Designing a nanobody against a Streptomyces carrier domain-containing protein

The target, a carrier domain-containing protein from Streptomyces: MTENTAVDTAAGTAAPHSIEAIVATLEDAIAVDRPRRDLRLTDSISQDIRLDSLALLEVLTRVEEEFGIELIDTPETYTAGTVGDLAAVIQSKVAATGADTGQAV

The starting nanobody (numbered sequentially, not by an antibody scheme): QVQLQESGGGLVQAGGSLRLSCAASGSISSFKLNGWYRQAPGKEREQVAGITRTGVLMYADSVKGRFTISRDNDTVYLQMNSLKPEDTAVYYCAAVFVYRGGGRTIETYWGQGTQVTVSS

Predicted complex (target, then binder):
């Protein structure tokens, strides 16, 4: 009747730090200095969004602040080619901080 | 209070090489990124190359295979080979700090620039 259906309380990961939530944070972080745009997981950071390294760092500092994580010294951050790749790096870093893996229960 | 000093610019014929240096004075232990940018007359400043604190290298497509960024203690270098007239620009060194304050804050320090002129 009532379900334990991975309502995000399960052994799974992070409803609060889902890929969708991370993408929304990226959209907000980019929109600080640029017109707001919707991001798709397949969008290329360099070609579709057109962030150079300095602009990317500006975005990353905002994401670091939001999630309390370290991205700028993480090499995988810079090899991420798409929004989806970057979101996965962020999700992995959030999981590694224990905020997500705190095993809510 | 970081001060950046570029050197190594000048006039060179196409196909030649130059090595730019950027020496930092003051505390640089918190740099997250060092980079080289350039601005040609009538154009916007563009990234050329970057090196992270952990050594990840980044290059603009227009310079890949010709330019190499490197870092030695408090000095950042840009080796520029196979120079072309379109590489003519003022080249700027940049260093990026991230402050831990109420909300993280990024601050970019820029050098004064060094002119690179590539004659054909």
């Amino acid at each position: 009747m009532t379900e334990n259906t991975a309502v995000d309380t399960a052994a799974g990961t992070a409803a609060p730090h889902s890929i969708e939530a991370i993408v929304a944070t990226l959209e907000d972080a980019i929109a600080v200095d640029r017109p707001r745009r919707d991001l798709r997981l397949t969008d290329s950071i360099s070609q579709d969004i057109r962030l150079d390294s300095l602009a990317l760092l500006e975005v990353l500092t905002r994401v670091e602040e939001e999630f309390g994580i370290e991205l700028i010294d993480t090499p995988e951050t810079y090899t991420a080619g798409t929004v989806g790749d970057l979101a996965a790096v962020i999700q992995s870093k959030v999981a590694a901080t224990g905020a997500d893996t705190g095993q809510a229960v | 209070q970081v001060q950046l000093q570029e050197s190594g610019g000048g006039l060179v014929q196409a196909g030649g090489s130059l090595r730019l240096s950027c020496a930092a004075s003051g505390s640089i232990s918190s740099f997250k990124l060092n980079g080289w940018y350039r601005q040609a007359p009538g154009k916007e400043r563009e990234q050329v190359a970057g090196i992270t604190r952990t050594g990840v290298l980044m290059y603009a497509d227009s310079v890949k295979g010709r330019f190499t960024i490197s870092r030695d203690n408090d000095t950042v270098y840009l080796q520029m080979n196979s120079l072309k007239p379109e590489d003519t620009a003022v080249y700027y060194c940049a260093a990026v700090f991230v402050y831990r304050g109420g909300g993280r804050t990024i601050e970019t320090y820029w050098g004064q620039g060094t002119q690179v002129t590539v004659s054909s």

None of these binders was made or assayed; all structures and binding effects are predictions.

Trial 1. Arginine 53 to tyrosine in CDR2 and arginine 104 to isoleucine in CDR3 gave a variant predicted to bind far more weakly than the starting design. Arg53 had only grazed the target's Asp73, but Arg104 had lain against the target's Glu64 and Glu65, with a salt bridge to the first and a backbone hydrogen bond to the second. The variant could not be placed reliably on the target, and neither change could be blamed individually.

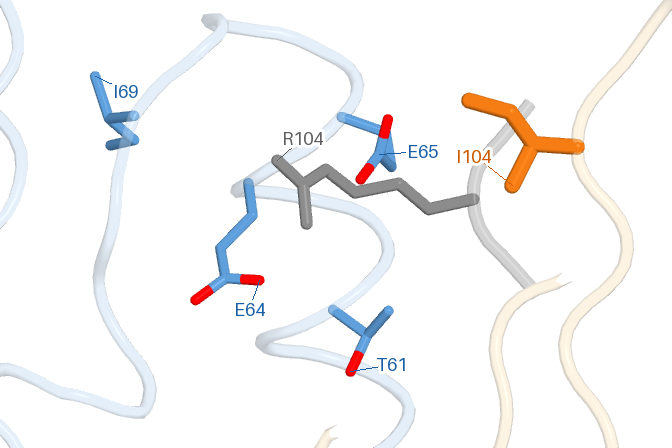
Arginine 104 to isoleucine near the target's Thr61, Glu64 and Glu65, with the old side chain gray, the new one orange and target residues blue. These views use one predicted model apiece and draw its polar contacts as dashes; a bond that most other predictions lack is treated as absent in the text.

Trial 2. With lysine 32 to tyrosine in CDR1 and valine 56 to phenylalanine in CDR2, affinity was estimated to be lower than that of the current lead, still the starting design. Tyr32 kept lysine's contact with the target's Ile72 but, being uncharged, lost the salt bridge to Asp73. Phe56 stayed on the target's Tyr78 and traded Pro75 for Thr79. The binder's Tyr37 and Trp110 also left the target's Leu54, so several losses may have contributed.

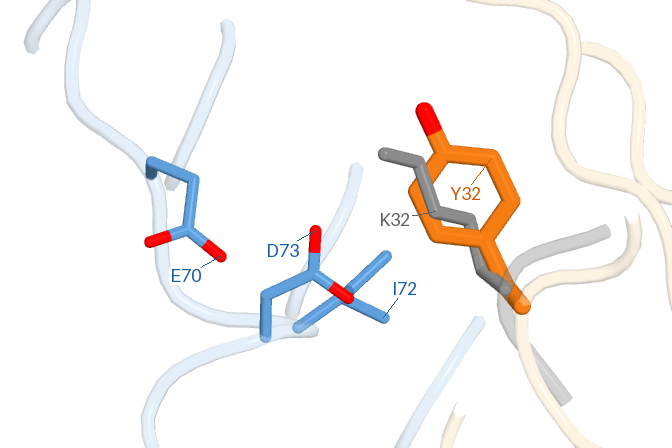
Lysine 32 to tyrosine near the target's Glu70, Ile72 and Asp73.

Trial 3. The binder with glycine 103 to arginine and arginine 104 to tyrosine, both in CDR3, was predicted to outbind the current lead and replaced it. Position 103 merely brushed the target's Glu65 before and after. Tyr104 gave up the salt bridge to the target's Glu64, yet still packed against Glu64 and Glu65, kept the backbone hydrogen bond and added Thr61. A broad ring may suit this helical surface, although the extra arginine preserved the loop's positive charge and could also have helped.

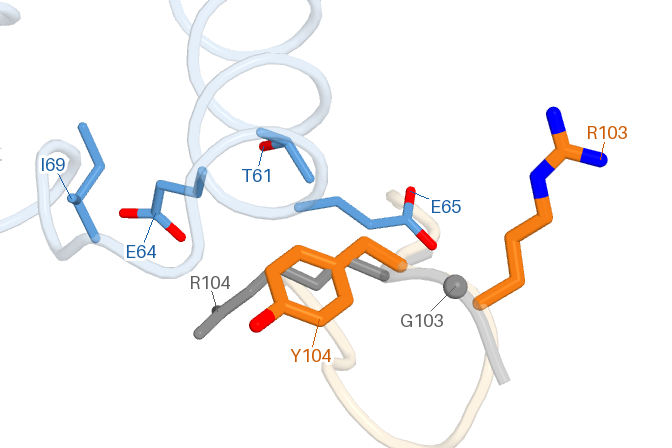
Arginine 104 to tyrosine and glycine 103 to arginine near the target's Thr61, Glu64 and Glu65.

Trial 4. Tyrosine 104 to leucine rendered the binder much less sticky in the prediction. Leu104 touched the target's Arg62 and Glu65, losing Thr61, Glu64 and the backbone hydrogen bond. The whole binder shifted, and its Lys32 switched from the target's Asp73 to Glu64. A hydrophobic side chain was apparently not enough here; tyrosine's flat ring and polar tip probably fitted the partly charged surface better.

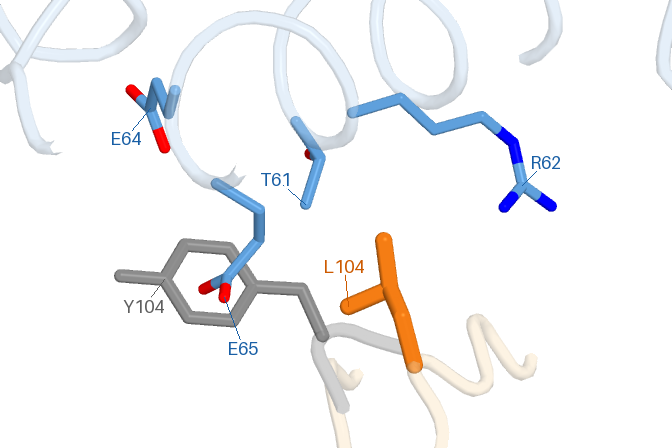
Tyrosine 104 to leucine near the target's Thr61, Arg62, Glu64 and Glu65.

Trial 5. The predicted effect of arginine 100 to asparagine, in CDR3, was to weaken binding. In the current lead, Arg100 formed a salt bridge with the target's Glu64, whereas the shorter, neutral asparagine made no lasting contact. This lead seemed to depend on that charge pair, and a new contact between the binder's Val98 and the target's Thr61 did not compensate.

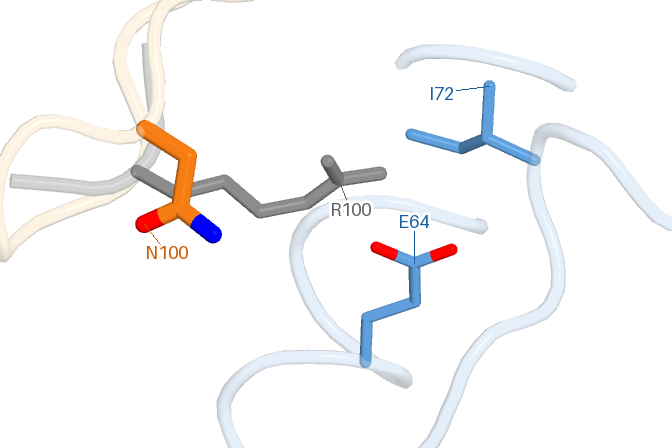
Arginine 100 to asparagine near the target's Glu64 and Ile72.

Trial 6. Set against the current lead, the variant with valine 56 to isoleucine and arginine 100 to tyrosine was expected to bind far more weakly. Val56 had rested on the target's Pro75 and Tyr78, and Arg100 had paired with Glu64. No trustworthy binding mode emerged. Removing the charge was a plausible cause, given trial 5, but the larger residue at 56 was not tested alone.

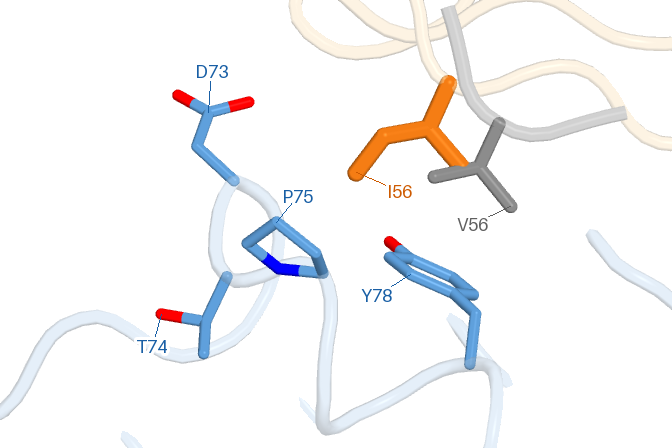
Valine 56 to isoleucine near the target's Asp73, Pro75 and Tyr78.

Trial 7. For phenylalanine 97 to isoleucine in CDR3, the estimated affinity was higher than that of the current lead, and the change was carried forward. Neither side chain touched the target consistently, so the contacts did not explain the gain. The β-branched isoleucine may have steadied the strand carrying the binder's Val96 and Val98, both of which had met the target in the starting design.

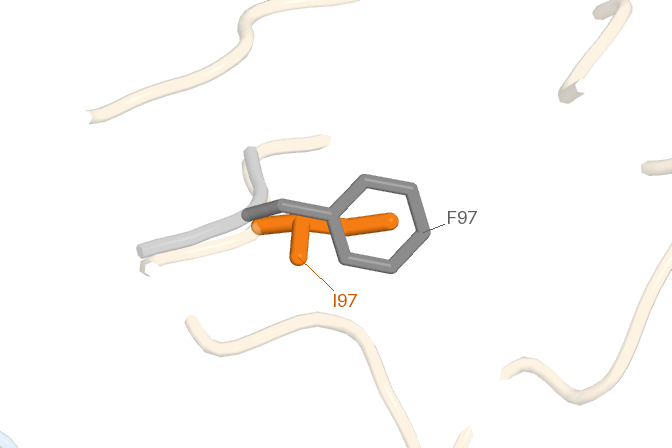
Phenylalanine 97 to isoleucine, with no target residue close enough to draw.

Trial 8. The binder with tyrosine 104 to arginine and threonine 108 to leucine, both in CDR3, was predicted to fall far short of the current lead. Arg104 regained its salt bridge to the target's Glu64 but lost the packing and backbone hydrogen bond with Glu65. Leu108 pressed against the target's Leu54, which threonine had only skimmed. The hold on Glu65 may have mattered more than either gain, though the two changes were not separated.

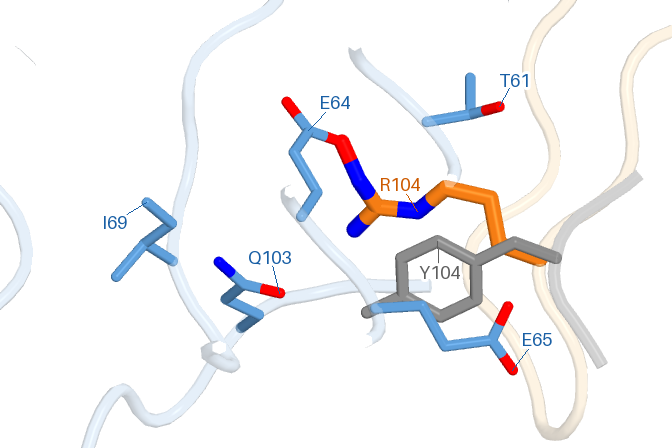
Tyrosine 104 to arginine near the target's Thr61, Glu64 and Glu65.

Trial 9. Leucine 33 to methionine in CDR1, together with tyrosine 104 to leucine, made the modelled binder far less sticky. Leu33 had covered the target's Ser53, Leu54 and Leu57, of which methionine kept only Leu57. Leu104 again settled on the target's Arg62 and Glu65 as the binder moved. Because that change alone had done similar damage in trial 4, methionine's own effect remained uncertain.

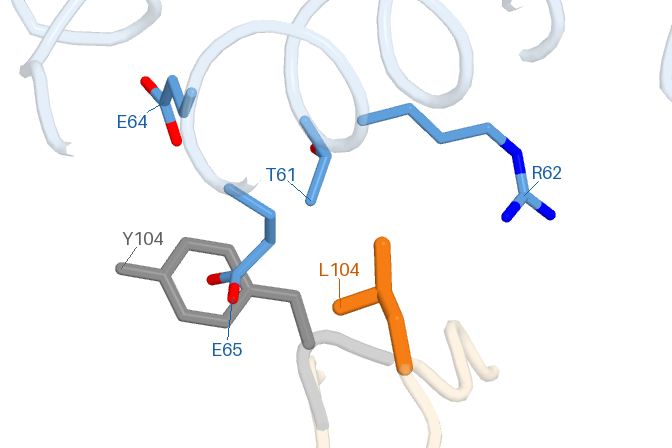
Tyrosine 104 to leucine near the target's Thr61, Arg62, Glu64 and Glu65.

Trial 10. What phenylalanine 31 to isoleucine, in CDR1, did to predicted binding was weaken it. Neither residue had a stable contact with the target. Elsewhere, the binder's Thr54 gained the target's Pro75 while its Met58 lost Tyr78. These differences offered no clear explanation, though Phe31 may have supported the loop bearing Lys32 and Leu33.

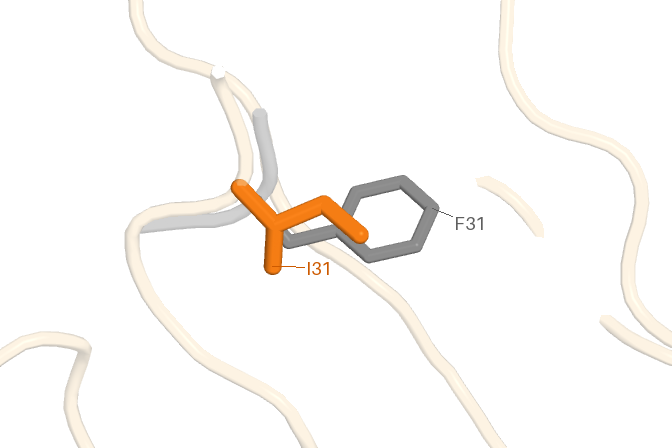
Phenylalanine 31 to isoleucine, with no target residue close enough to draw.

Trial 11. With arginine 100 to tyrosine alone, the variant was predicted to bind far more weakly than the current lead. The salt bridge to the target's Glu64 gave way to a hydrogen bond with Glu65, and the binder changed position. Its Lys32 moved from the target's Asp73 to Glu64, and its Leu33 came off Ser53 and Leu54. In this lead, Arg100 appeared to help keep the wider interface aligned.

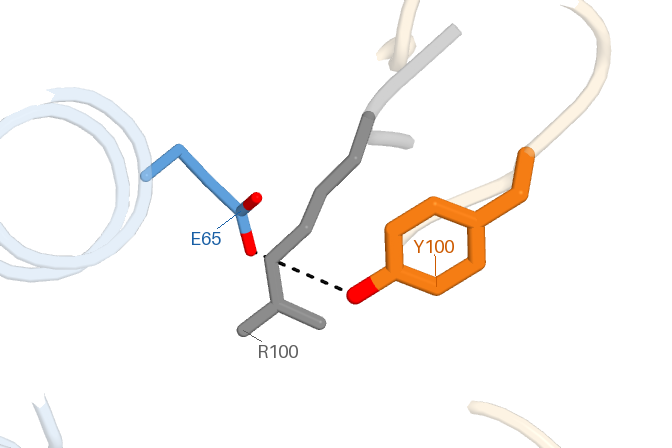
Arginine 100 to tyrosine near the target's Glu65, with the old binder laid onto the new pose.

Trial 12. With leucine 33 to lysine, affinity was estimated to be far below that of the current lead. Leu33 had sat against the target's Ser53, Leu54 and Leu57, while the lysine variant yielded no dependable model of the complex. Burying a charge on this largely hydrophobic patch, without an acidic partner, was probably too costly.

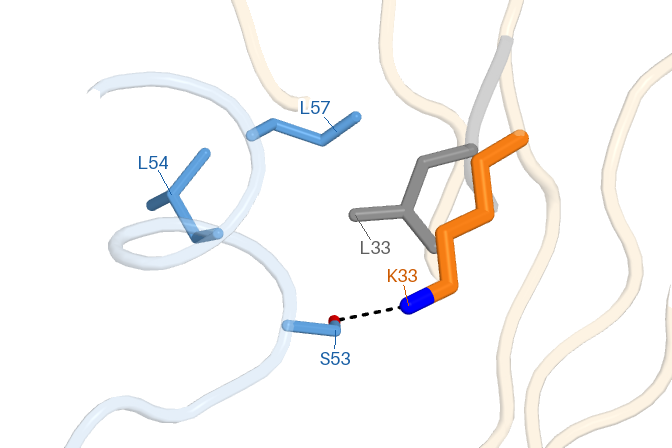
Leucine 33 to lysine near the target's Ser53, Leu54 and Leu57.

Trial 13. The binder with threonine 52 to phenylalanine in CDR2 was predicted to outbind the current lead by a wide margin and took its place. Threonine had reached only the target's Tyr78, whereas phenylalanine spanned Ser53, Leu57 and Tyr78. The binder's Lys32 and Val98 also closed onto Leu57. Filling this space with a large nonpolar ring evidently outweighed the losses, which included the salt bridge from the binder's Arg53 to the target's Asp73.

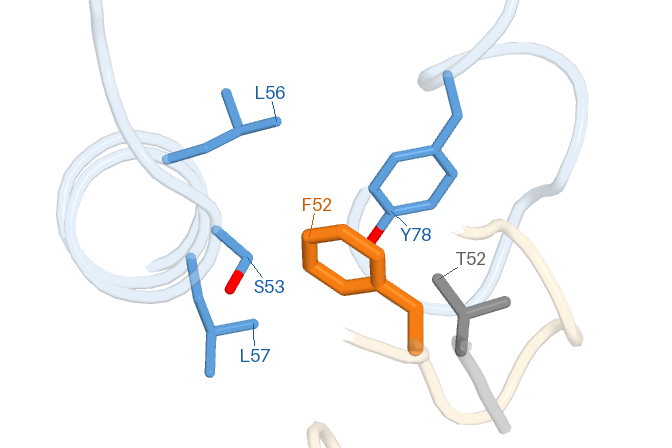
Threonine 52 to phenylalanine near the target's Ser53, Leu56, Leu57 and Tyr78.

Trial 14. Arginine 53 to lysine and threonine 54 to valine, both in CDR2, left the modelled binder about as sticky as before. Lys53 lost arginine's faint contact with the target's Asp73. Val54, similar in shape to threonine but nonpolar, stayed on Asp73 and added the target's Tyr78. These conservative changes either mattered little or cancelled, and the lead was retained.

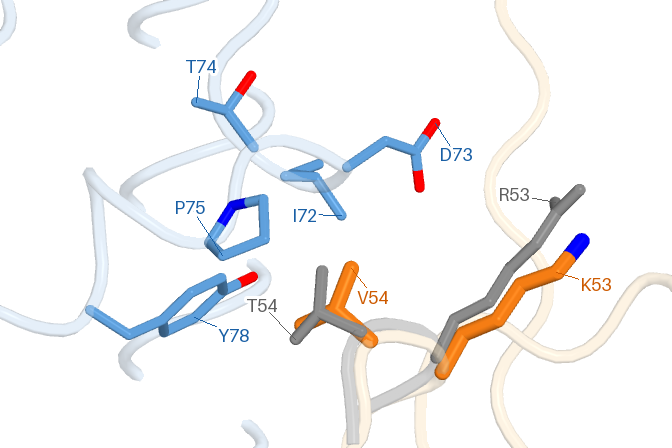
Threonine 54 to valine and arginine 53 to lysine near the target's Asp73 and Tyr78.

Trial 15. Valine 56 to isoleucine and arginine 100 to tyrosine, now made alongside Phe52, left predicted binding essentially as it was. Ile56 lay on the target's Tyr78 as valine had, and Tyr100 only glanced off Glu64. The binder's Phe52 gained the target's Leu56, and its Arg53 paired with Asp73 again. The same changes had been very damaging in trial 6, which suggested that Phe52 anchored the binder well enough to make the bridge to Glu64 dispensable. The lead stood.

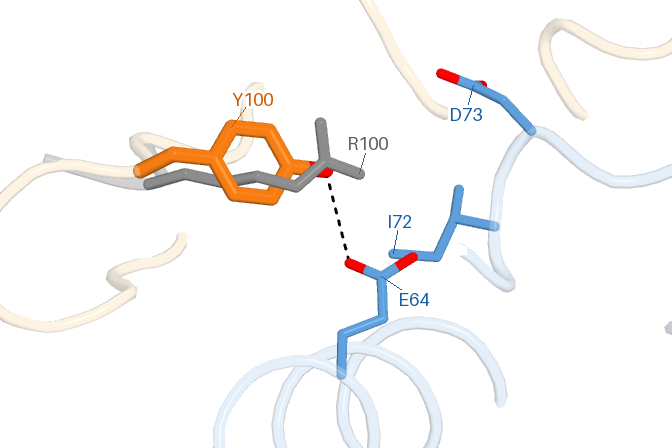
Arginine 100 to tyrosine near the target's Glu64, Ile72 and Asp73.

Trial 16. The variant with leucine 33 to proline was expected to bind far more weakly than the current lead. Proline lost leucine's contacts with the target's Ser53, Leu54 and Leu57, and the binder's Lys32 and Val98 also left Leu57. Proline has little reach and constrains the backbone, so it probably both uncovered the patch and distorted CDR1.

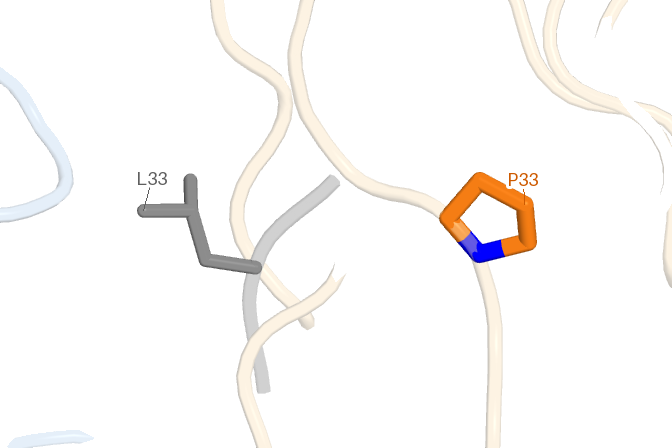
Leucine 33 to proline, with the old binder laid onto the new pose and no target residue close enough to draw.

Trial 17. For isoleucine 106 to leucine in CDR3, estimated affinity was close to that of the current lead, which was kept. Leucine preserved isoleucine's packing against the target's Glu58 and Thr61 and also reached Leu57. The added contact brought no evident benefit, suggesting that either isomer covered this part of the helix adequately.

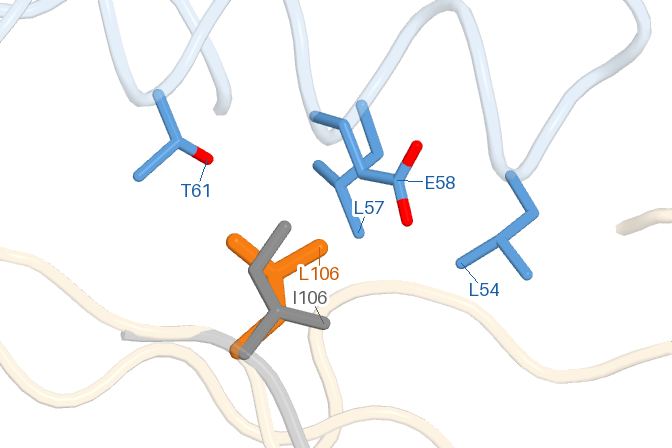
Isoleucine 106 to leucine near the target's Leu57, Glu58 and Thr61.

Trial 18. The binder with arginine 100 to lysine was predicted to match the current lead and was not adopted. Lysine, also long and positively charged, maintained the salt bridge to the target's Glu64, while the binder's Val98 moved from the target's Leu57 to Ile72. Arginine's particular shape seemed unnecessary in this lead.

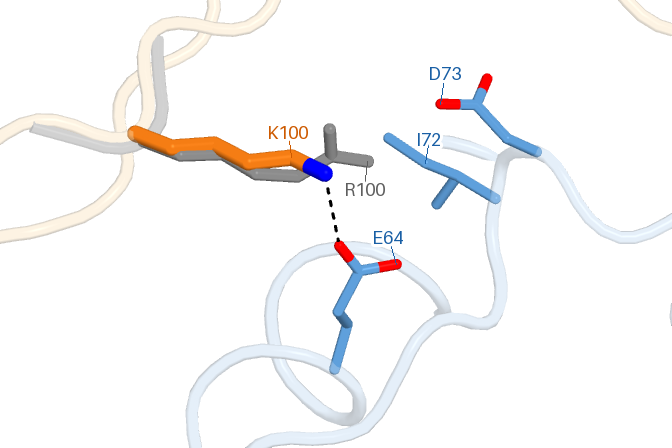
Arginine 100 to lysine near the target's Glu64, Ile72 and Asp73.

Trial 19. Isoleucine 106 to leucine with threonine 108 to valine made the binder no more or less sticky in the prediction, and the lead stayed. Leu106 again reached the target's Leu57, Val108 firmed up threonine's slight contact with Leu54, and the binder's Arg100 gained a salt bridge to the target's Glu70. Further packing on these leucines apparently added little, perhaps because the binder's Leu33 and Val96 already covered them.

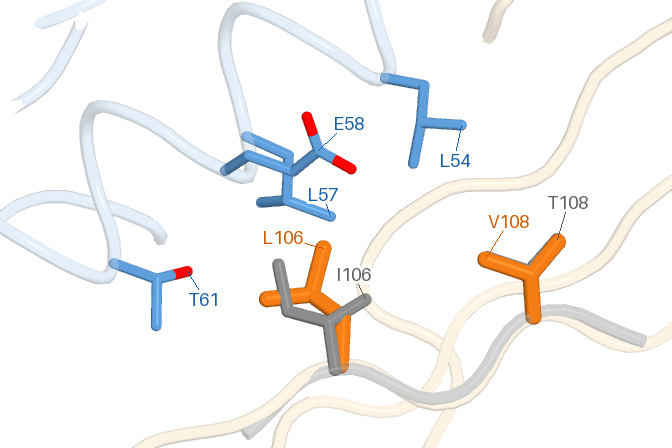
Isoleucine 106 to leucine and threonine 108 to valine near the target's Leu54, Leu57, Glu58 and Thr61.

The best design overall came from trial 13. It carried threonine 52 to phenylalanine, phenylalanine 97 to isoleucine, glycine 103 to arginine and arginine 104 to tyrosine, and was predicted to bind far better than the starting nanobody, with a confidently modelled interface.

Its sequence was: QVQLQESGGGLVQAGGSLRLSCAASGSISSFKLNGWYRQAPGKEREQVAGIFRTGVLMYADSVKGRFTISRDNDTVYLQMNSLKPEDTAVYYCAAVIVYRGGRYTIETYWGQGTQVTVSS

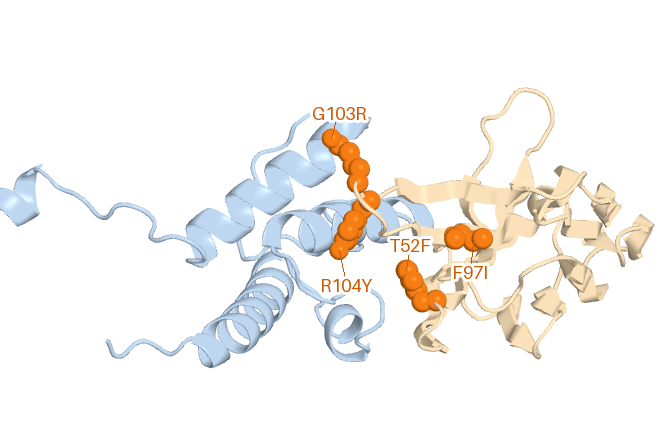
The final complex, with the target pale blue, the binder pale orange and the side chains that differ from the start as orange spheres.

The predictions favored nonpolar cover for the target's Ser53, Leu54, Leu57 and Tyr78. On the binder, that meant leucine at 33 and phenylalanine at 52, supported by Val96 and Val98, with the framework's Gln47 hydrogen bonding to the target's Ser53. Farther along the target's helix, at Thr61, Glu64 and Glu65, they favored tyrosine at binder position 104, with isoleucine or leucine at 106. Positive side chains suited the acidic rim: the binder's Lys32 paired with the target's Asp73, and arginine or lysine at 100 with Glu64, although the latter bridge seemed optional once Phe52 was present. Away from the target, Phe31 and Ile97 were preferred for reasons the contacts did not reveal.

The predictions argued against lysine or proline at binder position 33, leucine at 104, isoleucine at 31, and removing the charge at 100 from a binder lacking Phe52. Extra contacts from positions 54, 106 and 108 brought no predicted gain in the variants tried.